# Antibody replacements against the putative RNA polymerase II 16 kDa subunit

An arginine near the end of a helix sat at the centre of this site, with both antibody chains gathered around it and glutamates on either side. It belonged to the target, the putative 16 kDa subunit of DNA-directed RNA polymerase II from Apicomplexa. Nothing was assayed: the structures and all effects on binding were predicted by a model.

Target sequence: MYVRMYVYICIYVFAYICTYMWGMFSFAEFKNCKCLNLCELQLILGDQLRLTSKRNEEAQALIKSSFDYASKFATIKNRSSIVDVRTNLERIGELHEYEIAMLVNLLPKTILEARYFIPSLIRLNDEILNSILEHLISYKMYVS

Starting antibody Fv: VH: QVQLQESGPGLVKPSQTLSLTCSFSGFSLSLDLVNVGWIRQPSGKGLEWLAYISYYDNIYYNPSLKSRLTISKDTSKNQVSLKITSVTAADTAVYFCARIYYNAFDYWGQGTLVTVSS VL: DIQMTQSTSSLSASVGDRVTITCRASQRIQKLLAWYQQKPGKAVKLLIYYAKNLQSGVPSRFSGSGSGTDYTLTISSLQQEDFATYFCQQALGYTLTFGQGTKLEIK

The predicted pose of the binder on its target:
């Protein structure tokens, strides 16, 4: 019961992000959905934990476990940086929401690595993509 | 090839709503993944960003003006519009629309002067 | 909000001069900086994006550099058509802010 709810919420969140990474543009019904990165997810779940009086102990524990998972794998910890990085990537244009989420989740170091994991980035020239990656790598420093 | 053109009222009375429209050629709001925004410049002063709307319809307003601004887009007309409510003489400026691409305003309209006067 | 400061409001130079215009941010902006040229009665023109990348159609005498909080626009050999006002703009924050401008005048 408890483990199944935890698995379902974690699977639901990751499946939602992963569905956007592989099939968002194949399914028109998802075109208005937001594609969260792990950094944004941990902020949202952290905020939900502060509303502890509104749900039962099982739901609270599952949110906590999901928060802990997202926090472990989040590439950027600082709240203002997490908001800024999404805004900056969106302002580039030409990036789909799944590409934005993948770039934040992976923080690739080279254009070859970025294109290997996100093949659709081949359409960006090397100079622009390298400038994007140089900017993204600066967010690896986690500041409290 | 890329061109933007502002259309506005020229003269607006205080307390009224200022409405601006930006029309585009050389790119499509429905087909291209680009953002469009508005900047203004009071006479003899610097540039002030007002708002932009993303190709995913996310809307961003300058916080100092947020309560008075409404930006919208009409992909069928290839247009973006801005409304500023409750205008005062401080809103007298040249208003530009511009495309956002690679985190910069890469193409600007010629600008349209709006004067707020009794 | 990130404040952008162009400490020089006006700069006099002659055709052929090398000109440098500076821009400072109130915090590190990670090279998310653009430079613009404005002439009276003309559309504003993007010159440089991502601090160093030349926009298509901009003459190669224009170049940008800098990192952290300090950025520069350089015109290697000033031409008659380059007399204009130049603005920097940061794109790190979700609030986009411009420098006050530097007017480049004929000496």
């Amino acid at each position: 019961m408890y483990v199944r709810m935890y698995v379902y919420i974690c699977i639901y969140v990751f499946a939602y992000i992963c569905t956007y990474m592989w099939g968002m543009f194949s399914f028109a019904e998802f075109k208005n959905c937001k594609c969260l990165n792990l950094c944004e997810l941990q902020l949202i779940l952290g905020d939900q934990l502060r509303l502890t009086s509104k749900r039962n102990e099982e739901a609270q524990a599952l949110i906590k476990s999901s928060f802990d998972y997202a926090s472990k794998f989040a590439t950027i910890k600082n709240r203002s940086s997490i908001v800024d990085v999404r805004t900056n990537l969106e302002r580039i244009g030409e990036l789909h929401e799944y590409e934005i989420a993948m770039l934040v989740n992976l923080l690739p170091k080279t254009i070859l690595e970025a294109r290997y994991f996100i093949p659709s980035l081949i359409r960006l020239n090397d100079e622009i993509l390298n400038s994007i990656l140089e900017h993204l790598i600066s967010y690896k420093m986690y500041v409290s | 090839q890329v061109q933007l053109q502002e259309s506005g009222p020229g003269l607006v009375k205080p307390s009224q709503t200022l409405s601006l429209t930006c029309s585009f050629s050389g790119f499509s709001l429905s087909l291209d993944l680009v953002n469009v925004g508005w900047i203004r410049q009071p006479s003899g002063k610097g540039l002030e960003w007002l708002a932009y709307i993303s190709y995913y319809d996310n809307i961003y307003y300058n916080p100092s003006l947020k309560s008075r601004l409404t930006i919208s887009k009409d992909t069928s007309k290839n247009q973006v519009s801005l409304k500023i409510t409750s205008v005062t003489a401080a809103d007298t400026a040249v208003y530009f629309c511009a495309r956002i691409y690679y985190n910069a305003f890469d193409y600007w309209g010629q600008g349209t002067l709006v004067t707020v006067s009794s | 909000d990130i404040q952008m400061t162009q400490s020089t409001s006006s700069l006099s130079a002659s055709v052929g001069d090398r000109v440098t215009i500076t821009c400072r941010a109130s915090q590190r902006i990670q090279k998310l900086l653009a430079w613009y040229q404005q002439k009276p009665g003309k559309a504003v023109k993007l010159l440089i994006y991502y601090a160093k990348n030349l926009q298509s159609g901009v003459p190669s005498r224009f170049s940008g550099s800098g990192s952290g909080t300090d950025y520069t626009l350089t015109i290697s050999s000033l031409q008659q058509e380059d007399f204009a006002t130049y603005f920097c703009q940061q794109a790190l924050g979700y609030t986009l802010t411009f420098g006050q401008g530097t007017k480049l005048e004929i000496k």

Numbering ran sequentially along each chain, not by an antibody scheme. Each round compared one replacement with the baseline, the best design up to that point.

## Round 1: heavy Y56L

Heavy Y56, in CDR-H2, lay against target H96 and E97 and hydrogen-bonded to the E97 backbone. With leucine there, the modelled interface deteriorated severely. No reliable pose emerged, but the tyrosine's reach and hydroxyl were plausibly both missed. Tyrosine stayed.

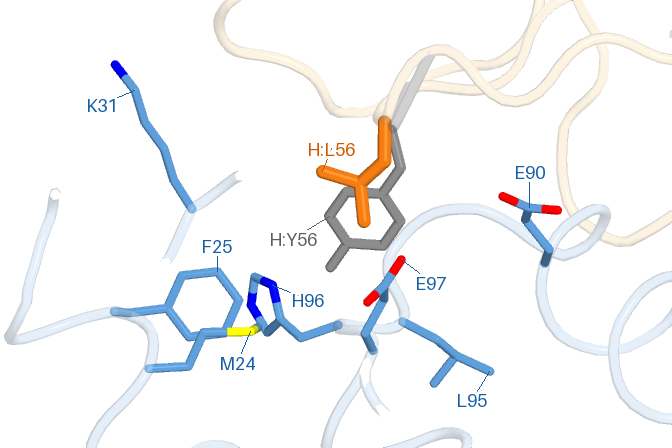
Heavy Y56L laid onto the earlier pose, with the old side chain gray, the new one orange and target residues, including H96 and E97, blue. In every panel, a dashed line is a polar contact in that particular model; only those that persist from model to model count as bonds in the text.

## Round 2: light L96Q

In CDR-L3, light L96 rested against the central arginine, target R91. The calculation disfavored glutamine, and the baseline stood. The new side chain only grazed R91, suggesting that a polar amide supported the arginine less well than a compact hydrophobic group.

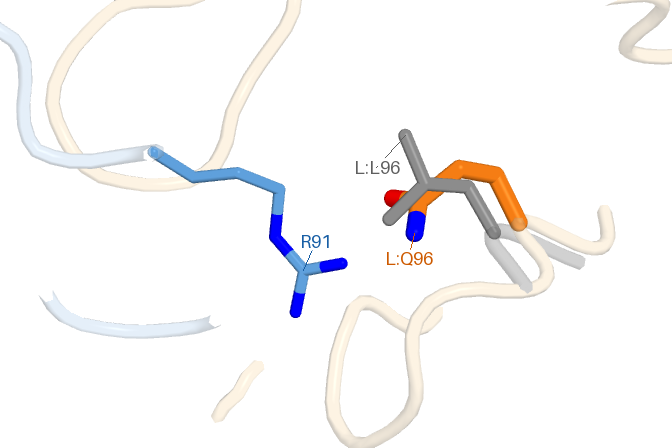
Light L96Q beside target R91.

## Round 3: heavy Y101K

Heavy Y101, in CDR-H3, leaned on target E94 and hydrogen-bonded to it. Lysine improved the modelled interface and entered the baseline. It kept the packing and formed a salt bridge with E94, while heavy Y56 gained a hydrogen bond to the target L95 backbone. Pairing the carboxylate with a full positive charge was the likely benefit.

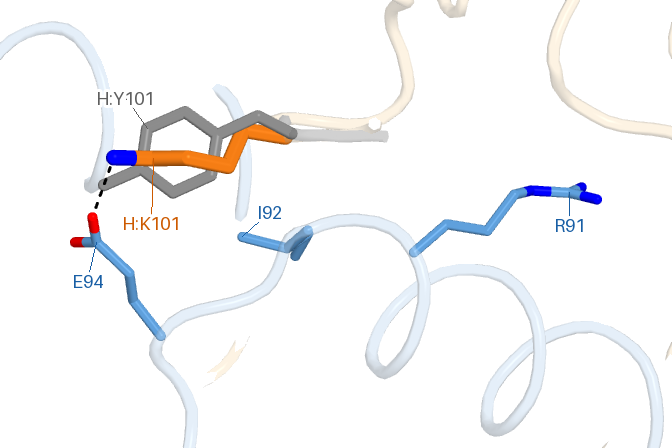
Heavy Y101K with target R91, I92 and E94.

## Round 4: light L96Y

Light L96, still in contact with target R91, was next replaced by tyrosine. This was strongly disfavored by the calculation and was dropped. The complex had no dependable pose to inspect, though the ring may have been too bulky. Together with glutamine, it suggested a position sensitive to both size and polarity.

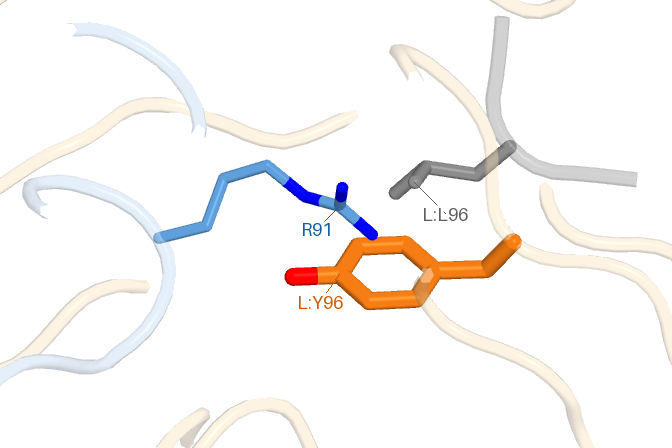
Light L96Y beside target R91.

## Round 5: heavy N35R

Heavy N35, in CDR-H1, made a hydrogen bond to the backbone of target E90. The modelled interface deteriorated sharply with arginine, so asparagine remained. The antibody could not be placed with confidence; a long, charged side chain probably fitted poorly where a short amide had met the main chain.

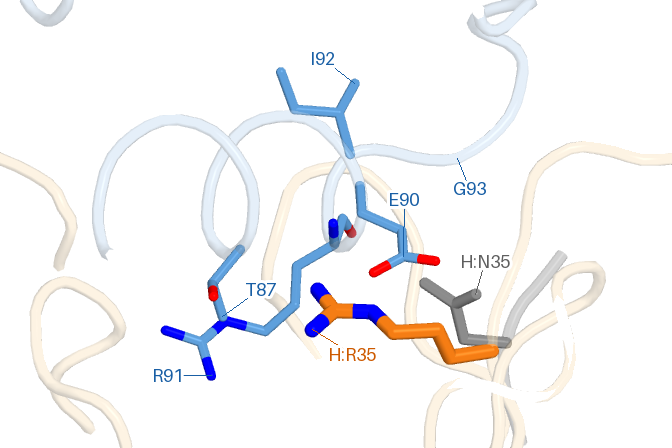
Heavy N35R laid onto the earlier pose, near target E90, R91 and G93.

## Round 6: light Q30H

Light Q30, in CDR-L1, touched target S138 and hydrogen-bonded to it. Histidine left the modelled interface about as good as before and was not adopted. It kept the contact without the hydrogen bond, which implied that this bond contributed little.

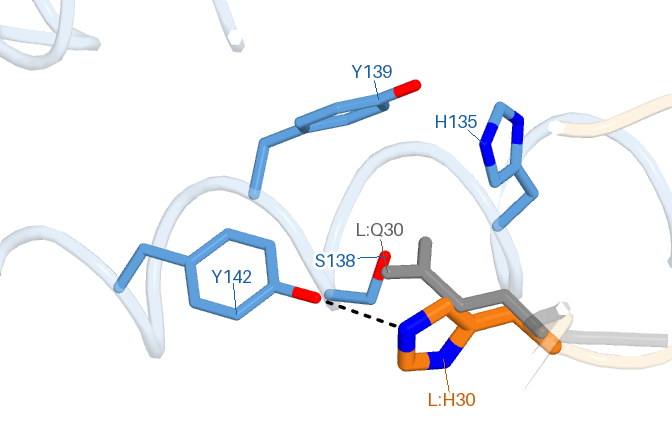
Light Q30H with target H135, S138, Y139 and Y142.

## Round 7: light Y49Q

The framework residue light Y49 only brushed target I128. The calculation was indifferent to glutamine, and tyrosine stayed. Glutamine packed against I128, and heavy N35 and light Y94 gained hydrogen bonds to target R91. However, heavy N103 lost its bonds to R91, and light K52 its salt bridge to target E134, so gains and losses may have cancelled.

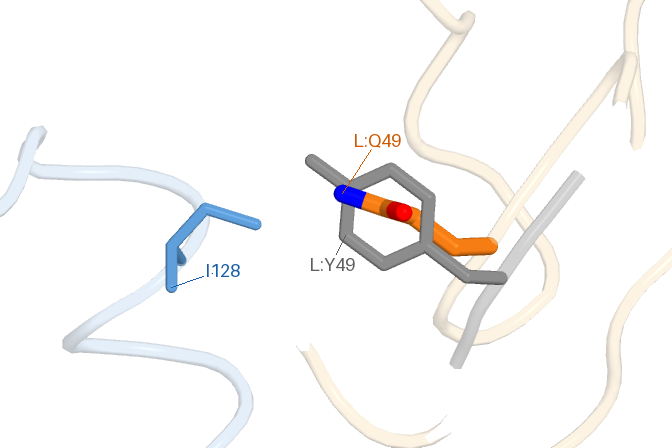
Light Y49Q beside target I128.

## Round 8: heavy N35D

Aspartate, nearly identical in shape to asparagine, replaced heavy N35 at its hydrogen bond to the target E90 backbone. The calculation disfavored it heavily, and the baseline held. No trustworthy pose resulted, but aspartate cannot donate a side-chain hydrogen bond and would have brought negative charge near a glutamate. With arginine also disfavored, the position appeared to need a small, neutral donor.

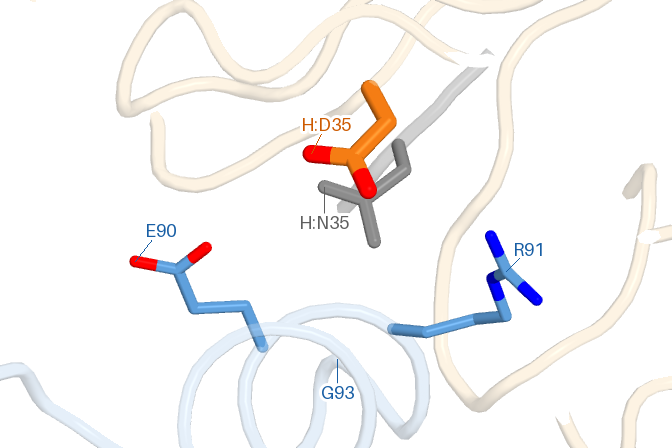
Heavy N35D with target E90, R91 and G93.

## Round 9: light A91S

Light A91, in CDR-L3, hydrogen-bonded to target R91 through its own backbone. Serine was neither favored nor disfavored by the calculation, so alanine remained. The bond persisted amid some shuffling of nearby contacts, as expected for a main-chain interaction that either small residue could supply.

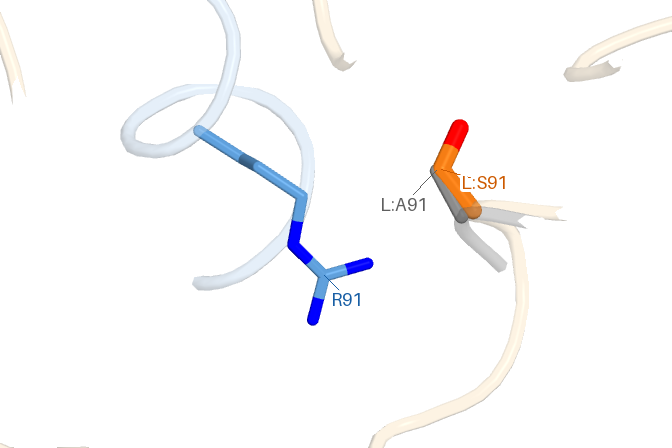
Light A91S beside target R91.

## Round 10: heavy N103Y

Heavy N103, in CDR-H3, bonded to the target N88 backbone and held target R91 through packing and both main-chain and side-chain hydrogen bonds. With tyrosine the modelled interface came out about level, and the baseline was kept. The ring traded those contacts for packing against target I92 and H135. Other bonds shifted too, with heavy N35 reaching the R91 backbone, so the new arrangement apparently compensated for the old network.

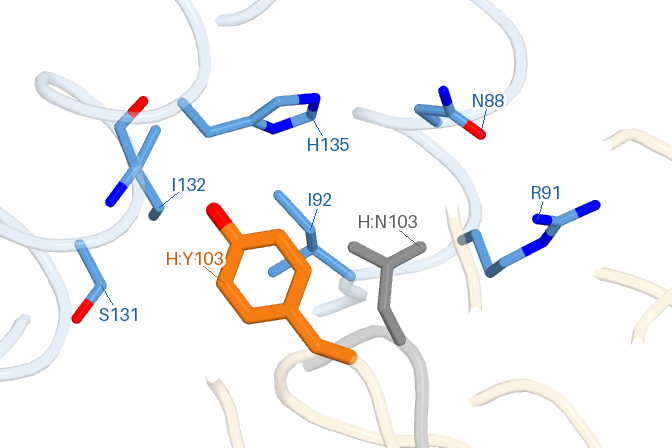
Heavy N103Y among target N88, R91, I92 and H135.

## Round 11: light Y94Q

Light Y94, in CDR-L3, made only glancing contact with target R91. Glutamine was favored by the calculation and carried forward. It settled against target T87, as did heavy Y60, while heavy Y102 gained a main-chain hydrogen bond with R91 and heavy N103 an additional bond to target N88. Removing an underused ring may have let the surrounding loops seat more closely.

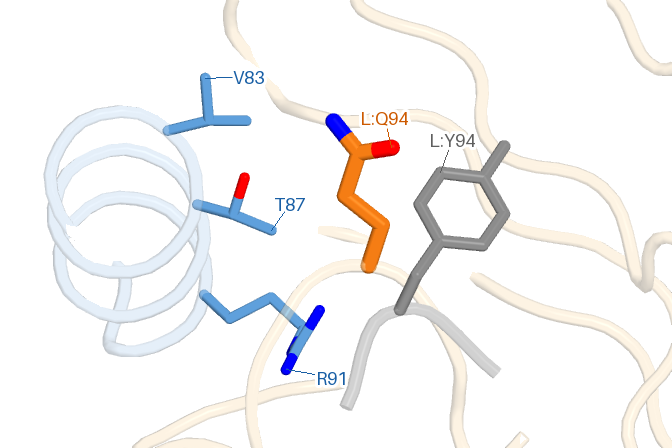
Light Y94Q with target V83, T87 and R91.

## Round 12: light N53I

In CDR-L2, light N53 contacted target E127 and hydrogen-bonded to target S131. The modelled interface improved with isoleucine, which joined the baseline. It gave up the hydrogen bond but covered both E127 and target I128. That hydrophobic contact probably outweighed the losses, which included the recent bond between heavy Y102 and target R91.

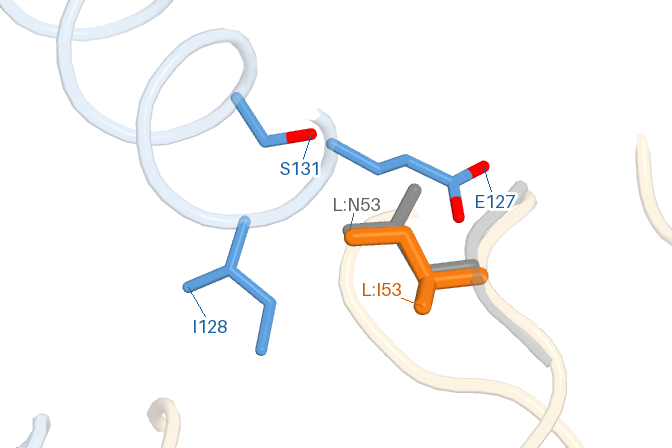
Light N53I with target E127, I128 and S131.

## Round 13: heavy L33F

Heavy L33, in CDR-H1, lay across target E94 and H96. Phenylalanine made no appreciable difference to the calculation and was set aside. The ring also reached target G93, but heavy Y102 lost its hydrogen bond to E94 and heavy Y55 its contact with target E90, perhaps offsetting the added surface.

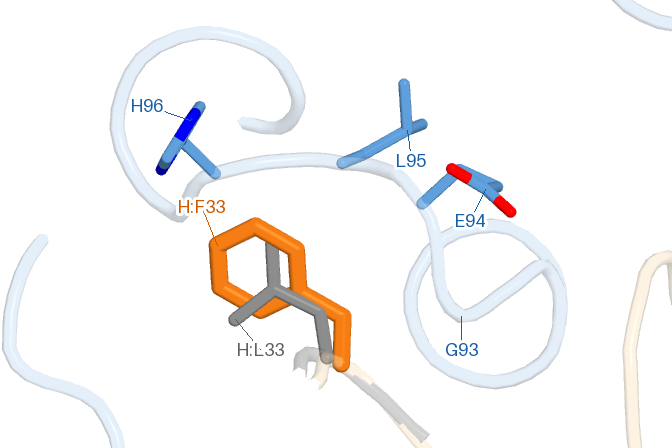
Heavy L33F with target G93, E94, L95 and H96.

## Round 14: light Y50D

Light Y50, in CDR-L2, sat against target S131. On replacement with aspartate the modelled interface deteriorated, and tyrosine was retained. Aspartate hydrogen-bonded to S131, but light K31 lost its packing and salt bridge with target E134, and light I53 came away from target I128. The ring may have supported those neighbours, and a carboxylate probably suited this acidic helix poorly.

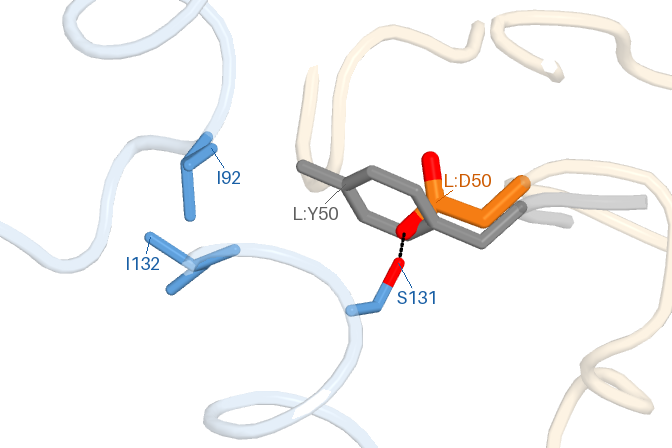
Light Y50D with target I92, S131 and I132.

## Round 15: heavy N58L

Heavy N58, in CDR-H2, both touched and hydrogen-bonded to target E90. The calculation rated leucine roughly equal, leaving the baseline in place. Leucine scarcely reached E90, and heavy S54 also let go of it, while heavy Y102 regained its main-chain bond with target R91. The contacts did not fully explain why these losses cost so little.

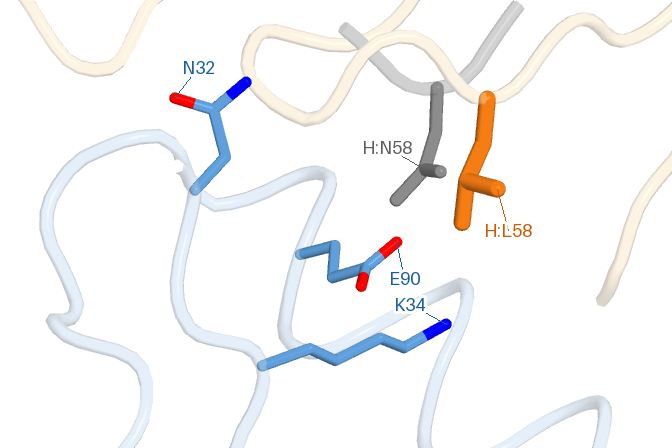
Heavy N58L with target N32, K34 and E90.

## Round 16: heavy V34N

Heavy V34, in CDR-H1, was in marginal contact with target G93. The modelled interface was no better or worse with asparagine, and valine stayed. Asparagine made no lasting target contact, although heavy L33 and K101 took over from heavy Y55 at G93. This side chain seemed to have little direct role.

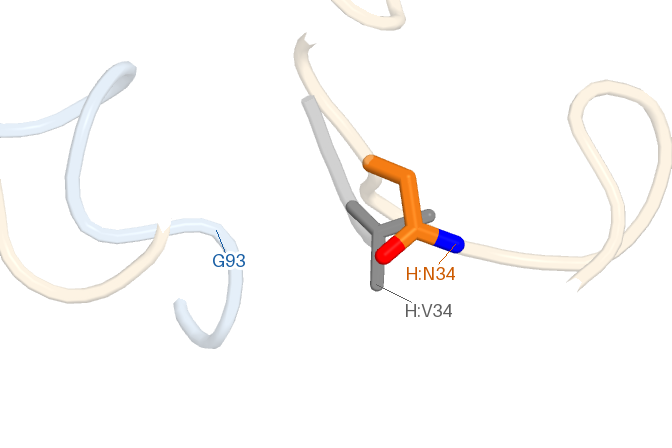
Heavy V34N near target G93.

## Heavy Y101K with light Y94Q/N53I

The best design of the series carried these three replacements, and the calculation strongly favored it over the start, with a confidently predicted interface.

Final antibody Fv: VH: QVQLQESGPGLVKPSQTLSLTCSFSGFSLSLDLVNVGWIRQPSGKGLEWLAYISYYDNIYYNPSLKSRLTISKDTSKNQVSLKITSVTAADTAVYFCARIKYNAFDYWGQGTLVTVSS VL: DIQMTQSTSSLSASVGDRVTITCRASQRIQKLLAWYQQKPGKAVKLLIYYAKILQSGVPSRFSGSGSGTDYTLTISSLQQEDFATYFCQQALGQTLTFGQGTKLEIK

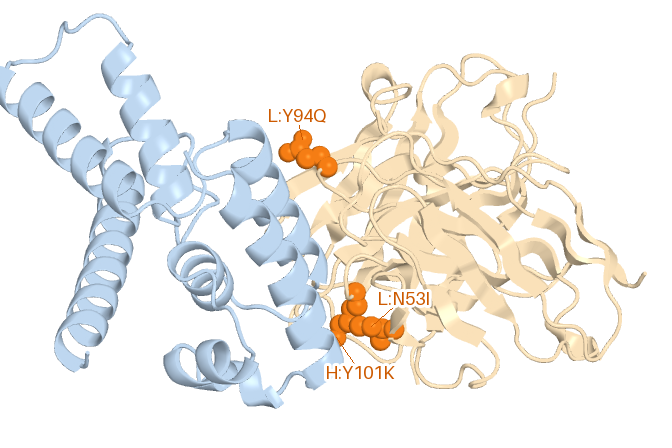
The whole final complex, with the target pale blue, the binder pale orange and side chains differing from the start as orange spheres.

## What the predictions favored

The interface centred on target E90, R91 and E94. R91 was enclosed by heavy Y52, I100 and N103, the backbone of light A91 and G93, and light L96, where a medium-sized aliphatic side chain did best. E90 took neutral hydrogen-bond donors: heavy N35 at its backbone, and heavy S54, N58 and Y60 at its side chain, although N58 was replaceable. Opposite E94, the predictions favored a positive charge at heavy 101.

Around that core, they preferred tyrosines at heavy 56 and light 50, glutamine at light 94 against target T87, and a hydrophobic residue at light 53 against target I128.

The changes to avoid, by these predictions, were charge of either sign at heavy 35, a polar or bulky residue at light 96, leucine in place of the ring at heavy 56, and an acid at light 50. Replacements that merely exchanged one set of contacts for another, even at the well-connected heavy 103, often left predicted binding where it was.